# Mutating a nanobody against a Pseudonocardia STAS domain protein

The target is a STAS domain-containing protein from Pseudonocardia, and the sequence used here may be just one domain of it. The binding site spans a set of beta strands and nearby loops, where hydrophobic side chains mix with several arginines.

Target sequence: MRSRHRPARLDPVTVTTMALPETTGTSRPHMYRLATDALYATAFRLPSGRLVVSCLGAVDSASAAALDTFLRELIGPTRYVVLDLSGVEHLGTAAIETLVAVGRGGTRVRVRRGRTREVHRALAGSGALTVLEDG

The binder is a nanobody of 120 residues, numbered sequentially along the chain and not by an antibody scheme.

Starting sequence: EVQLVESGGGLVQPGGSLRLSCTTSTSISSLYAMGWYRQAPGKQRELVASINDDDSKNYADSMKGRFTISRDNARNTVFLEMNNLTTEDTAVYYCNAWLLTDDDDLDSYWGQGTQVTVSS

Predicted structure:
């Protein structure tokens, strides 16, 4: 009799950080990306220190964990993140809890919700906007 | 408001090449970054390539060596040259631009997309 095991791993799919150019004497943001099965995120660090993250797709529980790690690695000393969710079609409960936790941890989090009905309902109905800024 | 118009998509055989163009309504030298994303059926939109205003470039790992992004500031146009295409490259390709606002934010703009179909 053989034993069948499947890994219980939710793959943090590729977290790709572009190596910072050693000679960038400009104040331009560096672009970072996160890719999971459901979510593609692009992040820019602006010269002001603000982090702008554009999210595309869906933020399910596996993607929420990856996004949490991604944000924690990229949030700089200003601790200010703008999250552009206008390309997100689904925002799960774990994702909302992650963002709220980031906000409660001392990071100013501003969300651009876009026009998708599900994301609007998820943020408004969860009470997350008592912690996160809308705009 | 930045308007983006893609062109150059179409049907191509595997191993073939296409050149996509994206023309902007504003000077591309004033844009913080431009790029190409793609979305295959059933998948999320993903980065293909981007180019910053200092001409530095980024490519997704799966595109290495096959795709080239470039720009022509005088014509307000960004190009994506795609070589050695396979059926896995079949997708809608979107032009994207980022404008740094006076409020120290980035606003994103998207074109309507151009279909690339690679069929054997």
């Amino acid at each position: 009799m053989r034993s069948r095991h499947r890994p219980a791993r939710l793959d943090p799919v590729t977290v790709t950080t572009m190596a910072l150019p050693e000679t960038t004497g400009t104040s331009r943001p560096h672009m970072y990306r996160l890719a999971t099965d459901a979510l593609y995120a692009t992040a820019f660090r602006l010269p002001s220190g603000r982090l702008v993250v554009s999210c595309l797709g869906a933020v399910d529980s596996a993607s929420a964990a990856a996004l949490d790690t991604f944000l924690r690695e990229l949030i700089g000393p200003t601790r200010y993140v703008v999250l552009d969710l206008s390309g997100v079609e689904h925002l799960g409960t774990a994702a909302i809890e992650t963002l709220v936790a980031v906000g409660r941890g001392g990071t100013r989090v501003r969300v651009r919700r876009g026009r998708t009905r599900e994301v609007h309902r998820a943020l408004a109905g969860s009470g997350a906007l008592t912690v996160l800024e809308d705009g | 408001e930045v308007q983006l118009v893609e062109s150059g998509g179409g049907l191509v055989q595997p191993g073939g090449s296409l050149r996509l163009s994206c023309t902007t309504s504003t000077s591309i030298s004033s844009l913080y970054a431009m790029g190409w994303y793609r979305q295959a059926p059933g998948k999320q939109r993903e980065l293909v390539a981007s180019i910053n205003d200092d001409d530095s470039k980024n490519y997704a790992d799966s595109m290495k060596g096959r795709f080239t992004i470039s720009r022509d500031n005088a014509r307000n146009t960004v190009f994506l040259e795609m070589n050695n295409l396979t059926t896995e490259d079949t997708a809608v390709y979107y032009c994207n631009a980022w404008l740094l606002t006076d409020d120290d934010d980035l606003d994103s703009y998207w074109g309507q997309g151009t279909q690339v179909t690679v069929s054997s």

At the outset, the nanobody meets the target with part of its framework and with its binding loops, CDR1, CDR2 and CDR3. Each variant is made from the best design so far and compared with it. All structures and binding outcomes here are computed, not measured.

## Leucine in place of Asn52

What happens with leucine in place of Asn52, in the binder's CDR2?

Result: Predicted binding is stronger, and the mutation is carried forward. The asparagine has no consistent partner, while leucine lightly brushes the target's His30 and Phe44. A nonpolar side chain may suit these rings better, though such faint contact explains little.

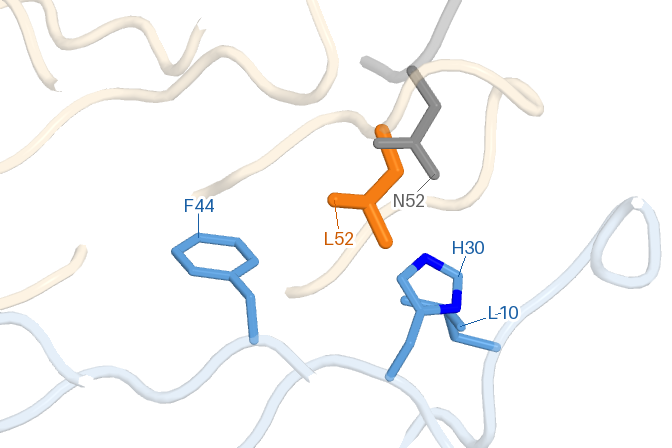
Leucine (orange) in place of the binder's Asn52 (gray), with target residues Leu10, His30 and Phe44 in blue. Here and below, any dashes link polar atoms that lie close in one sampled model; the text follows the consensus of the predictions, so the two can differ.

## Isoleucine in place of Ser108

How does the design fare with isoleucine in place of Ser108, in CDR3?

Result: It ranks far higher and becomes the best design so far. Serine only grazes the target's Asp84, whereas isoleucine rests against both Ser54 and Asp84, probably filling space over the strands. The binder's Leu52 also settles against target Phe44, and its Trp98 against target Thr42, although its Asp104 loses a salt bridge to target Arg50.

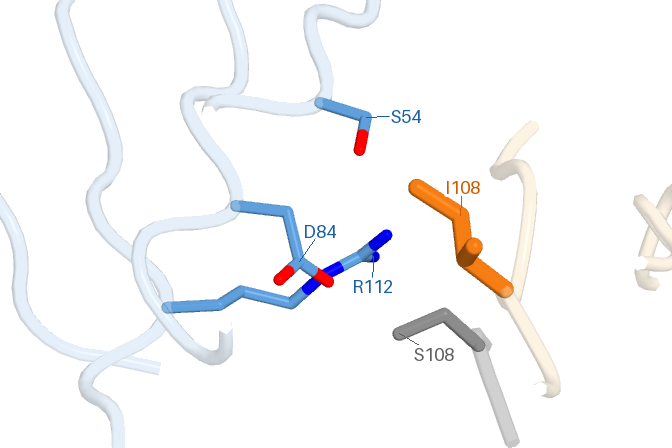
Isoleucine in place of Ser108, with the target's Ser54, Asp84 and Arg112.

## Asparagine in place of Asp53, phenylalanine in place of Tyr59

What comes of pairing asparagine in place of Asp53 with phenylalanine in place of Tyr59, both in CDR2?

Result: This is a better predicted binder, so both mutations stay. Binder position 53 still skims the target's Pro29, and position 59 keeps its backbone hydrogen bond to target Arg33. Nearby, the binder's Asn58 gains contact with target Met31. The contacts offer no clear cause, and this variant alone cannot separate the mutations.

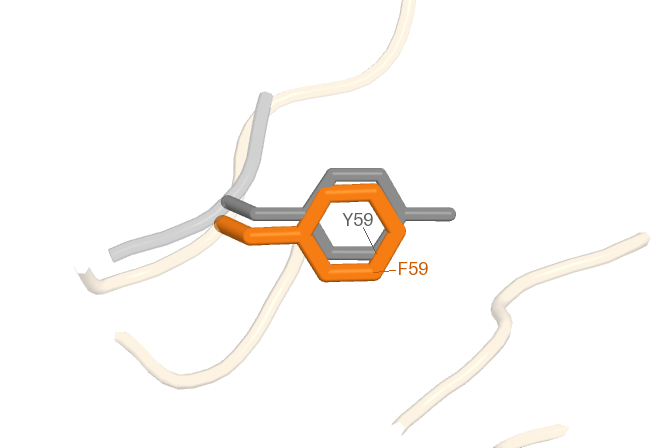
Phenylalanine in place of Tyr59, with no target residue near enough to draw.

## Valine in place of Trp98

What does valine in place of Trp98 do in CDR3?

Result: Predicted binding is far weaker, and tryptophan stays. Its broad ring system lies across the target's Thr42, Phe44, Val52 and Ser54. With valine, the nanobody cannot be placed reliably on the target, so there are no new contacts to interpret. The likely explanation is that a small side chain cannot cover this central patch.

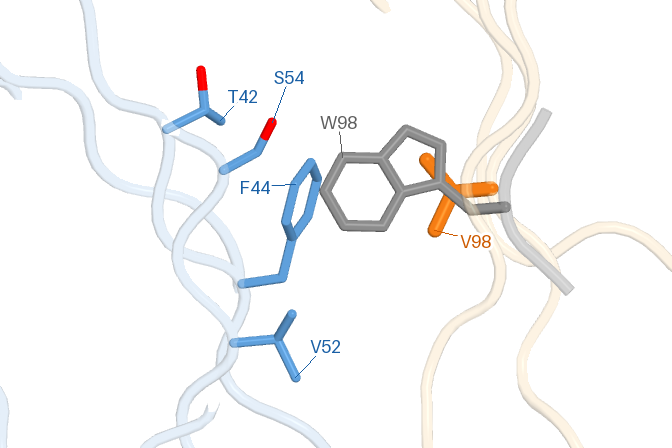
Valine in place of Trp98, with the target's Thr42, Phe44, Val52 and Ser54.

## Phenylalanine in place of Ala33

In CDR1, what is the effect of phenylalanine in place of Ala33?

Result: The variant ranks far lower and is dropped. Alanine sits against the target's Phe44, and phenylalanine reaches Met31 as well. However, the binder's Gln44, Ser50 and Asp54 lose their respective contacts with target Leu39, Met31 and Pro29. The ring may be too bulky here, disturbing the fit elsewhere.

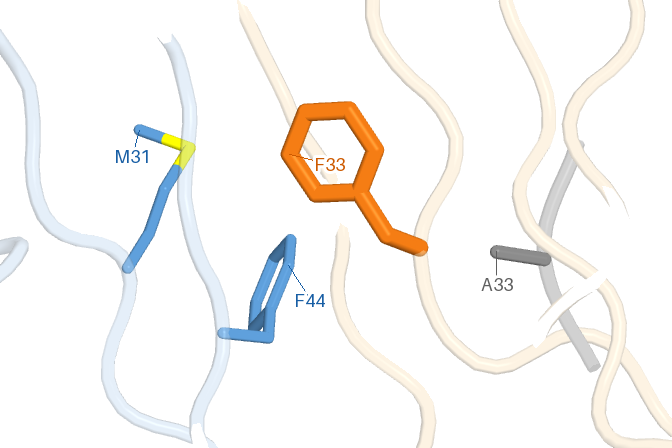
Phenylalanine in place of Ala33, with the target's Met31 and Phe44.

## Phenylalanine in place of Tyr32

How does phenylalanine in place of Tyr32, also in CDR1, compare?

Result: Predicted binding is about the same, and tyrosine is retained. Either ring lies against the target's Pro29, Phe44 and Leu46. The tyrosine hydroxyl appears to add little on this nonpolar surface.

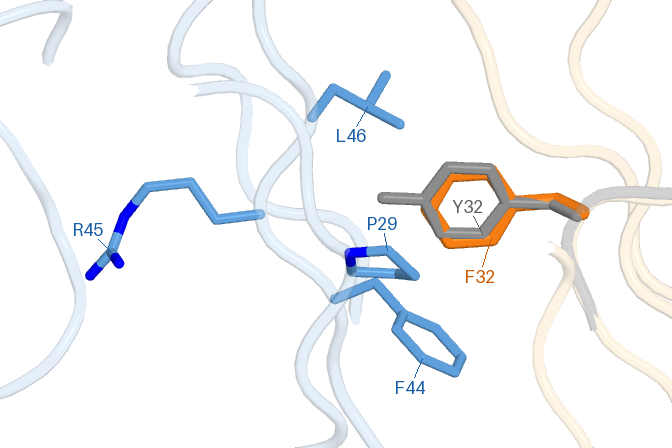
Phenylalanine in place of Tyr32, with the target's Pro29, Phe44, Arg45 and Leu46.

## Tyrosine in place of Asn58, lysine in place of Asp105

What follows from tyrosine in place of Asn58 in CDR2, together with lysine in place of Asp105 in CDR3?

Result: The pair makes a far poorer predicted binder, and neither is kept. Tyrosine preserves the contact with target Met31 and adds Met18. Aspartate's salt bridges to target Arg110 and Arg112 disappear, leaving lysine in marginal contact with Arg110 and Gly135, and the nanobody shifts on the target. Putting a positive charge beside arginines is a plausible cause, but the tyrosine could also contribute.

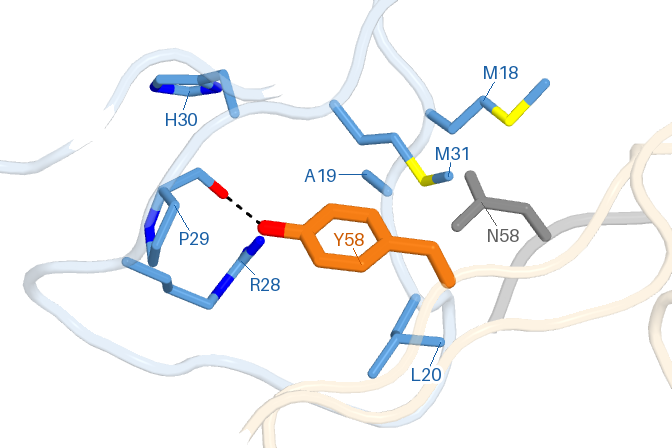
Tyrosine in place of Asn58, with target residues including Met18, Pro29 and Met31.

## Aspartate in place of Ser50

Where does aspartate in place of Ser50, in CDR2, leave the design?

Result: It ranks far lower, so serine remains. Aspartate keeps serine's contact with target Met31 and adds a salt bridge to Arg33. Meanwhile, the binder's Leu47, Leu52 and Asp54 come away from target Met31, Phe44 and Pro29, respectively. A charge amid this nonpolar packing may cost more than the salt bridge returns.

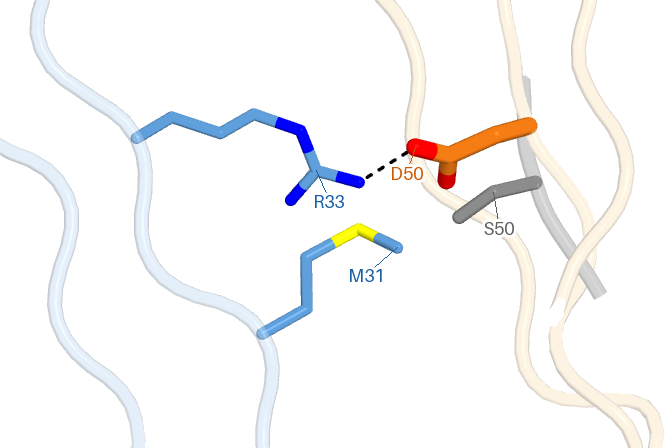
Aspartate in place of Ser50, with the target's Met31 and Arg33.

## Leucine in place of Asp107

What happens in CDR3 with leucine in place of Asp107?

Result: The ranking hardly moves, and aspartate stays. Its salt bridge to target Arg112 gives way to a glancing contact from leucine. The binder's Asp104 gains a salt bridge to target Arg50, which may compensate, or the original bridge may simply contribute little.

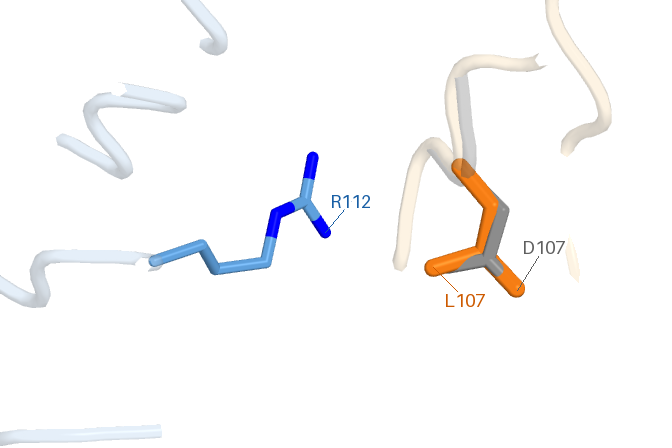
Leucine in place of Asp107, with the target's Arg112.

## Glutamate in place of Asp103

How does CDR3 respond to glutamate in place of Asp103?

Result: Predicted binding is essentially unchanged, and the mutation is not adopted. Both residues make a backbone hydrogen bond to the target's Arg50, which probably explains why side-chain length matters little.

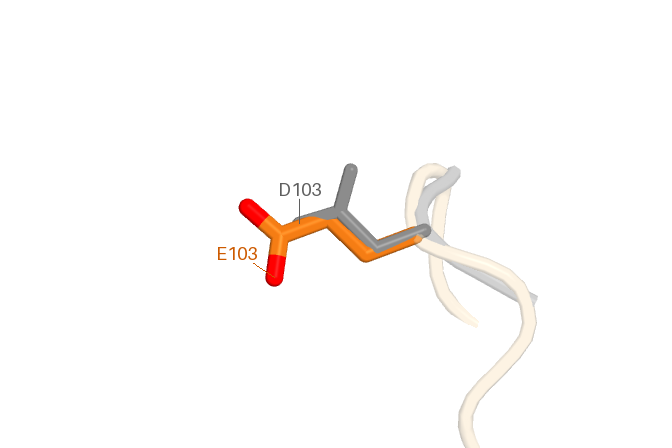
Glutamate in place of Asp103, with no target residue close enough to show.

## Isoleucine in place of Tyr32

Back in CDR1, what about isoleucine in place of Tyr32?

Result: Predicted binding is much weaker, so tyrosine stays. Isoleucine still meets the target's Pro29 but loses Phe44 and Leu46. Since phenylalanine keeps those contacts and ranks level with tyrosine, this position seems to need the reach and flat face of an aromatic ring.

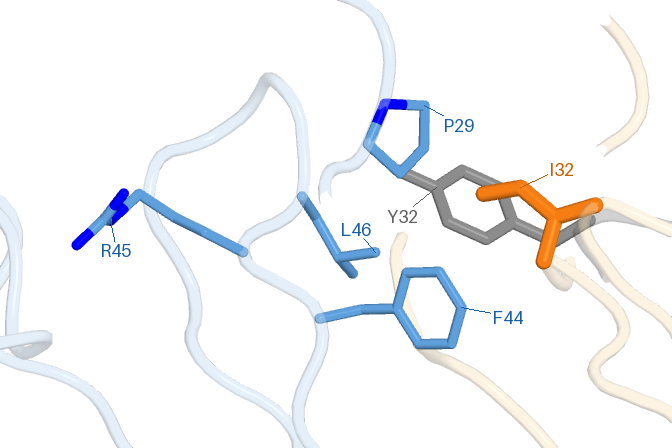
Isoleucine in place of Tyr32, with the target's Pro29, Phe44, Arg45 and Leu46.

## Phenylalanine in place of Leu100, asparagine in place of Asp103

What do phenylalanine in place of Leu100 and asparagine in place of Asp103 do together in CDR3?

Result: This variant ranks far lower and is set aside. Leucine nestles against the target's Leu46, while phenylalanine makes only slight contact. Asparagine keeps the backbone hydrogen bond to target Arg50 but removes a negative charge. Poorer packing, the lost charge or both could be responsible.

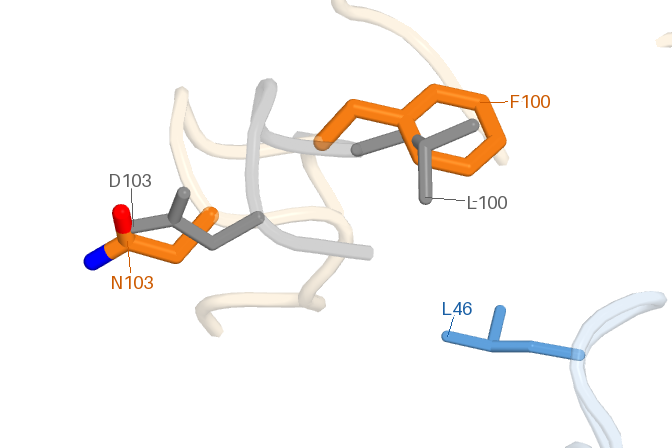
Phenylalanine in place of Leu100 and asparagine in place of Asp103, with the target's Leu46.

## Glutamate in place of Asn58

What is the effect of glutamate in place of Asn58, in CDR2?

Result: It is a comparable predicted binder, and asparagine is retained. Glutamate maintains the contact with target Met31 and adds a salt bridge to Arg33. The attraction may be offset by the cost of stripping water from the charged groups.

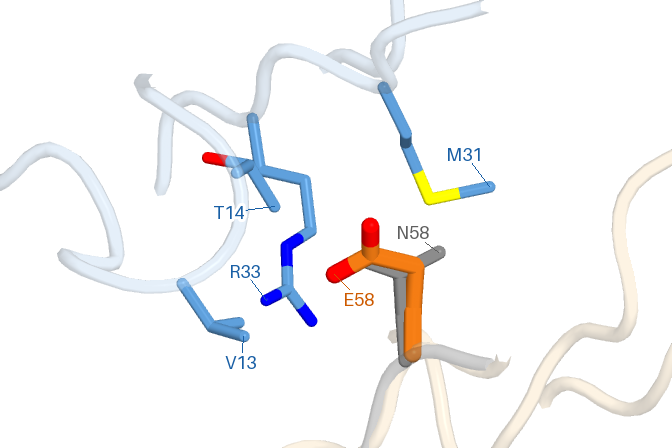
Glutamate in place of Asn58, with the target's Val13, Thr14, Met31 and Arg33.

## Tyrosine in place of Phe59

What happens with tyrosine in place of Phe59, restoring the original CDR2 residue?

Result: The design ranks about the same, and phenylalanine stays. The backbone hydrogen bond to target Arg33 persists with either ring. This suggests that the earlier paired gain owes more to the binder's Asn53, although its contacts do not show why.

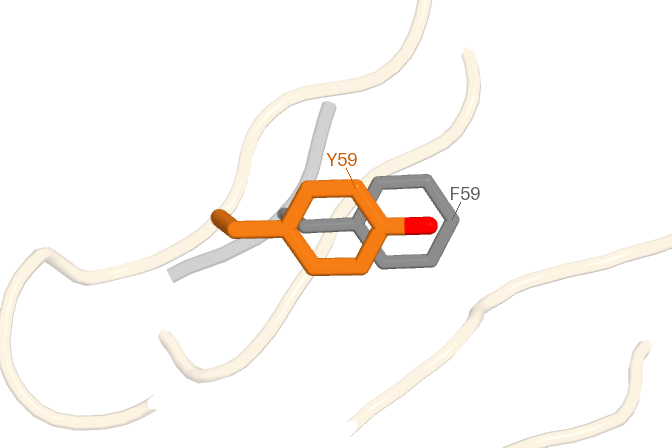
Tyrosine in place of Phe59, with no target residue within drawing range.

## Tyrosine in place of Leu100

How does tyrosine in place of Leu100 fare in CDR3?

Result: Predicted binding holds roughly steady, and leucine is kept. Both side chains lie against the target's Leu46. An aromatic ring can evidently fit here, so size alone is unlikely to explain the drop with the binder's Phe100 and Asn103 together.

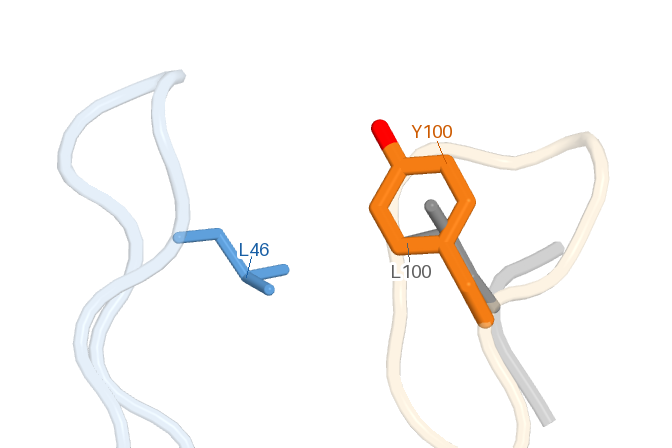
Tyrosine in place of Leu100, with the target's Leu46.

## Tyrosine in place of Leu52

What does tyrosine in place of Leu52 do in CDR2?

Result: It gives a far poorer predicted binder, so leucine remains. Both residues contact the target's Pro29 and Phe44, but with tyrosine the binder's Asp54 loses touch with Pro29. The larger side chain may crowd this loop, though the contacts do not fully explain so large a drop.

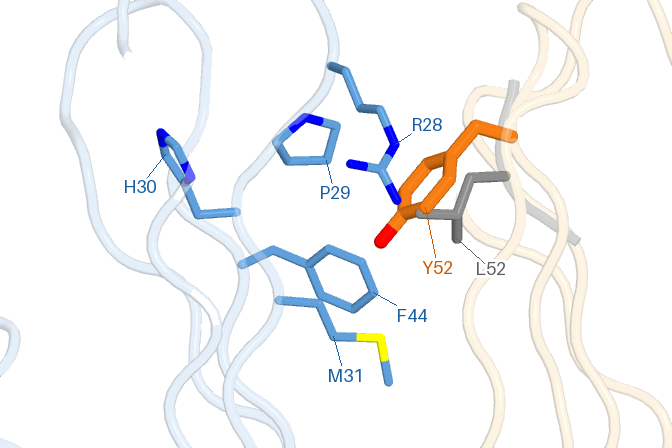
Tyrosine in place of Leu52, with target residues including Pro29, Met31 and Phe44.

## The final design

The best design overall has leucine in place of Asn52, asparagine in place of Asp53, phenylalanine in place of Tyr59 and isoleucine in place of Ser108. It ranks far higher than the start, and its interface is predicted with confidence.

Final sequence: EVQLVESGGGLVQPGGSLRLSCTTSTSISSLYAMGWYRQAPGKQRELVASILNDDSKNFADSMKGRFTISRDNARNTVFLEMNNLTTEDTAVYYCNAWLLTDDDDLDIYWGQGTQVTVSS

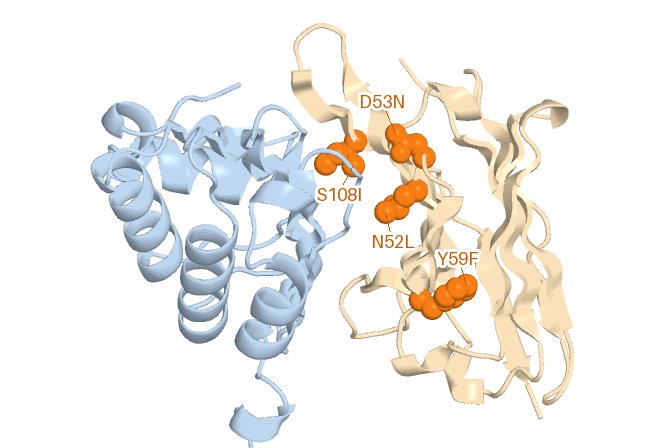
The final complex, with the target in pale blue, the binder in pale orange and the mutated side chains as orange spheres.

## What this target wants from a binder

The predictions favor well-fitted hydrophobic cover around the target's Phe44 and Leu46. On the binder, that means tryptophan at 98, an aromatic ring at 32, leucine at 52 and leucine or tyrosine at 100. Isoleucine at 108 extends that cover toward target Ser54 and Asp84 and brings the largest predicted gain. The binder's Leu106 and framework residues such as Tyr37, Leu47 and Trp110 also line the interface, but remain untested.

The predictions also appear to favor an acidic CDR3 facing the target's Arg50, Arg110 and Arg112. The evidence for charge at binder positions 103 and 105 comes only from paired mutations, however, and Asp107 tolerates leucine. New salt bridges to target Arg33 bring no predicted benefit.

In the binder, the predictions argue against a bulky ring at 33, tyrosine at 52, aspartate at 50, and trading the rings at 32 or 98 for smaller branched side chains.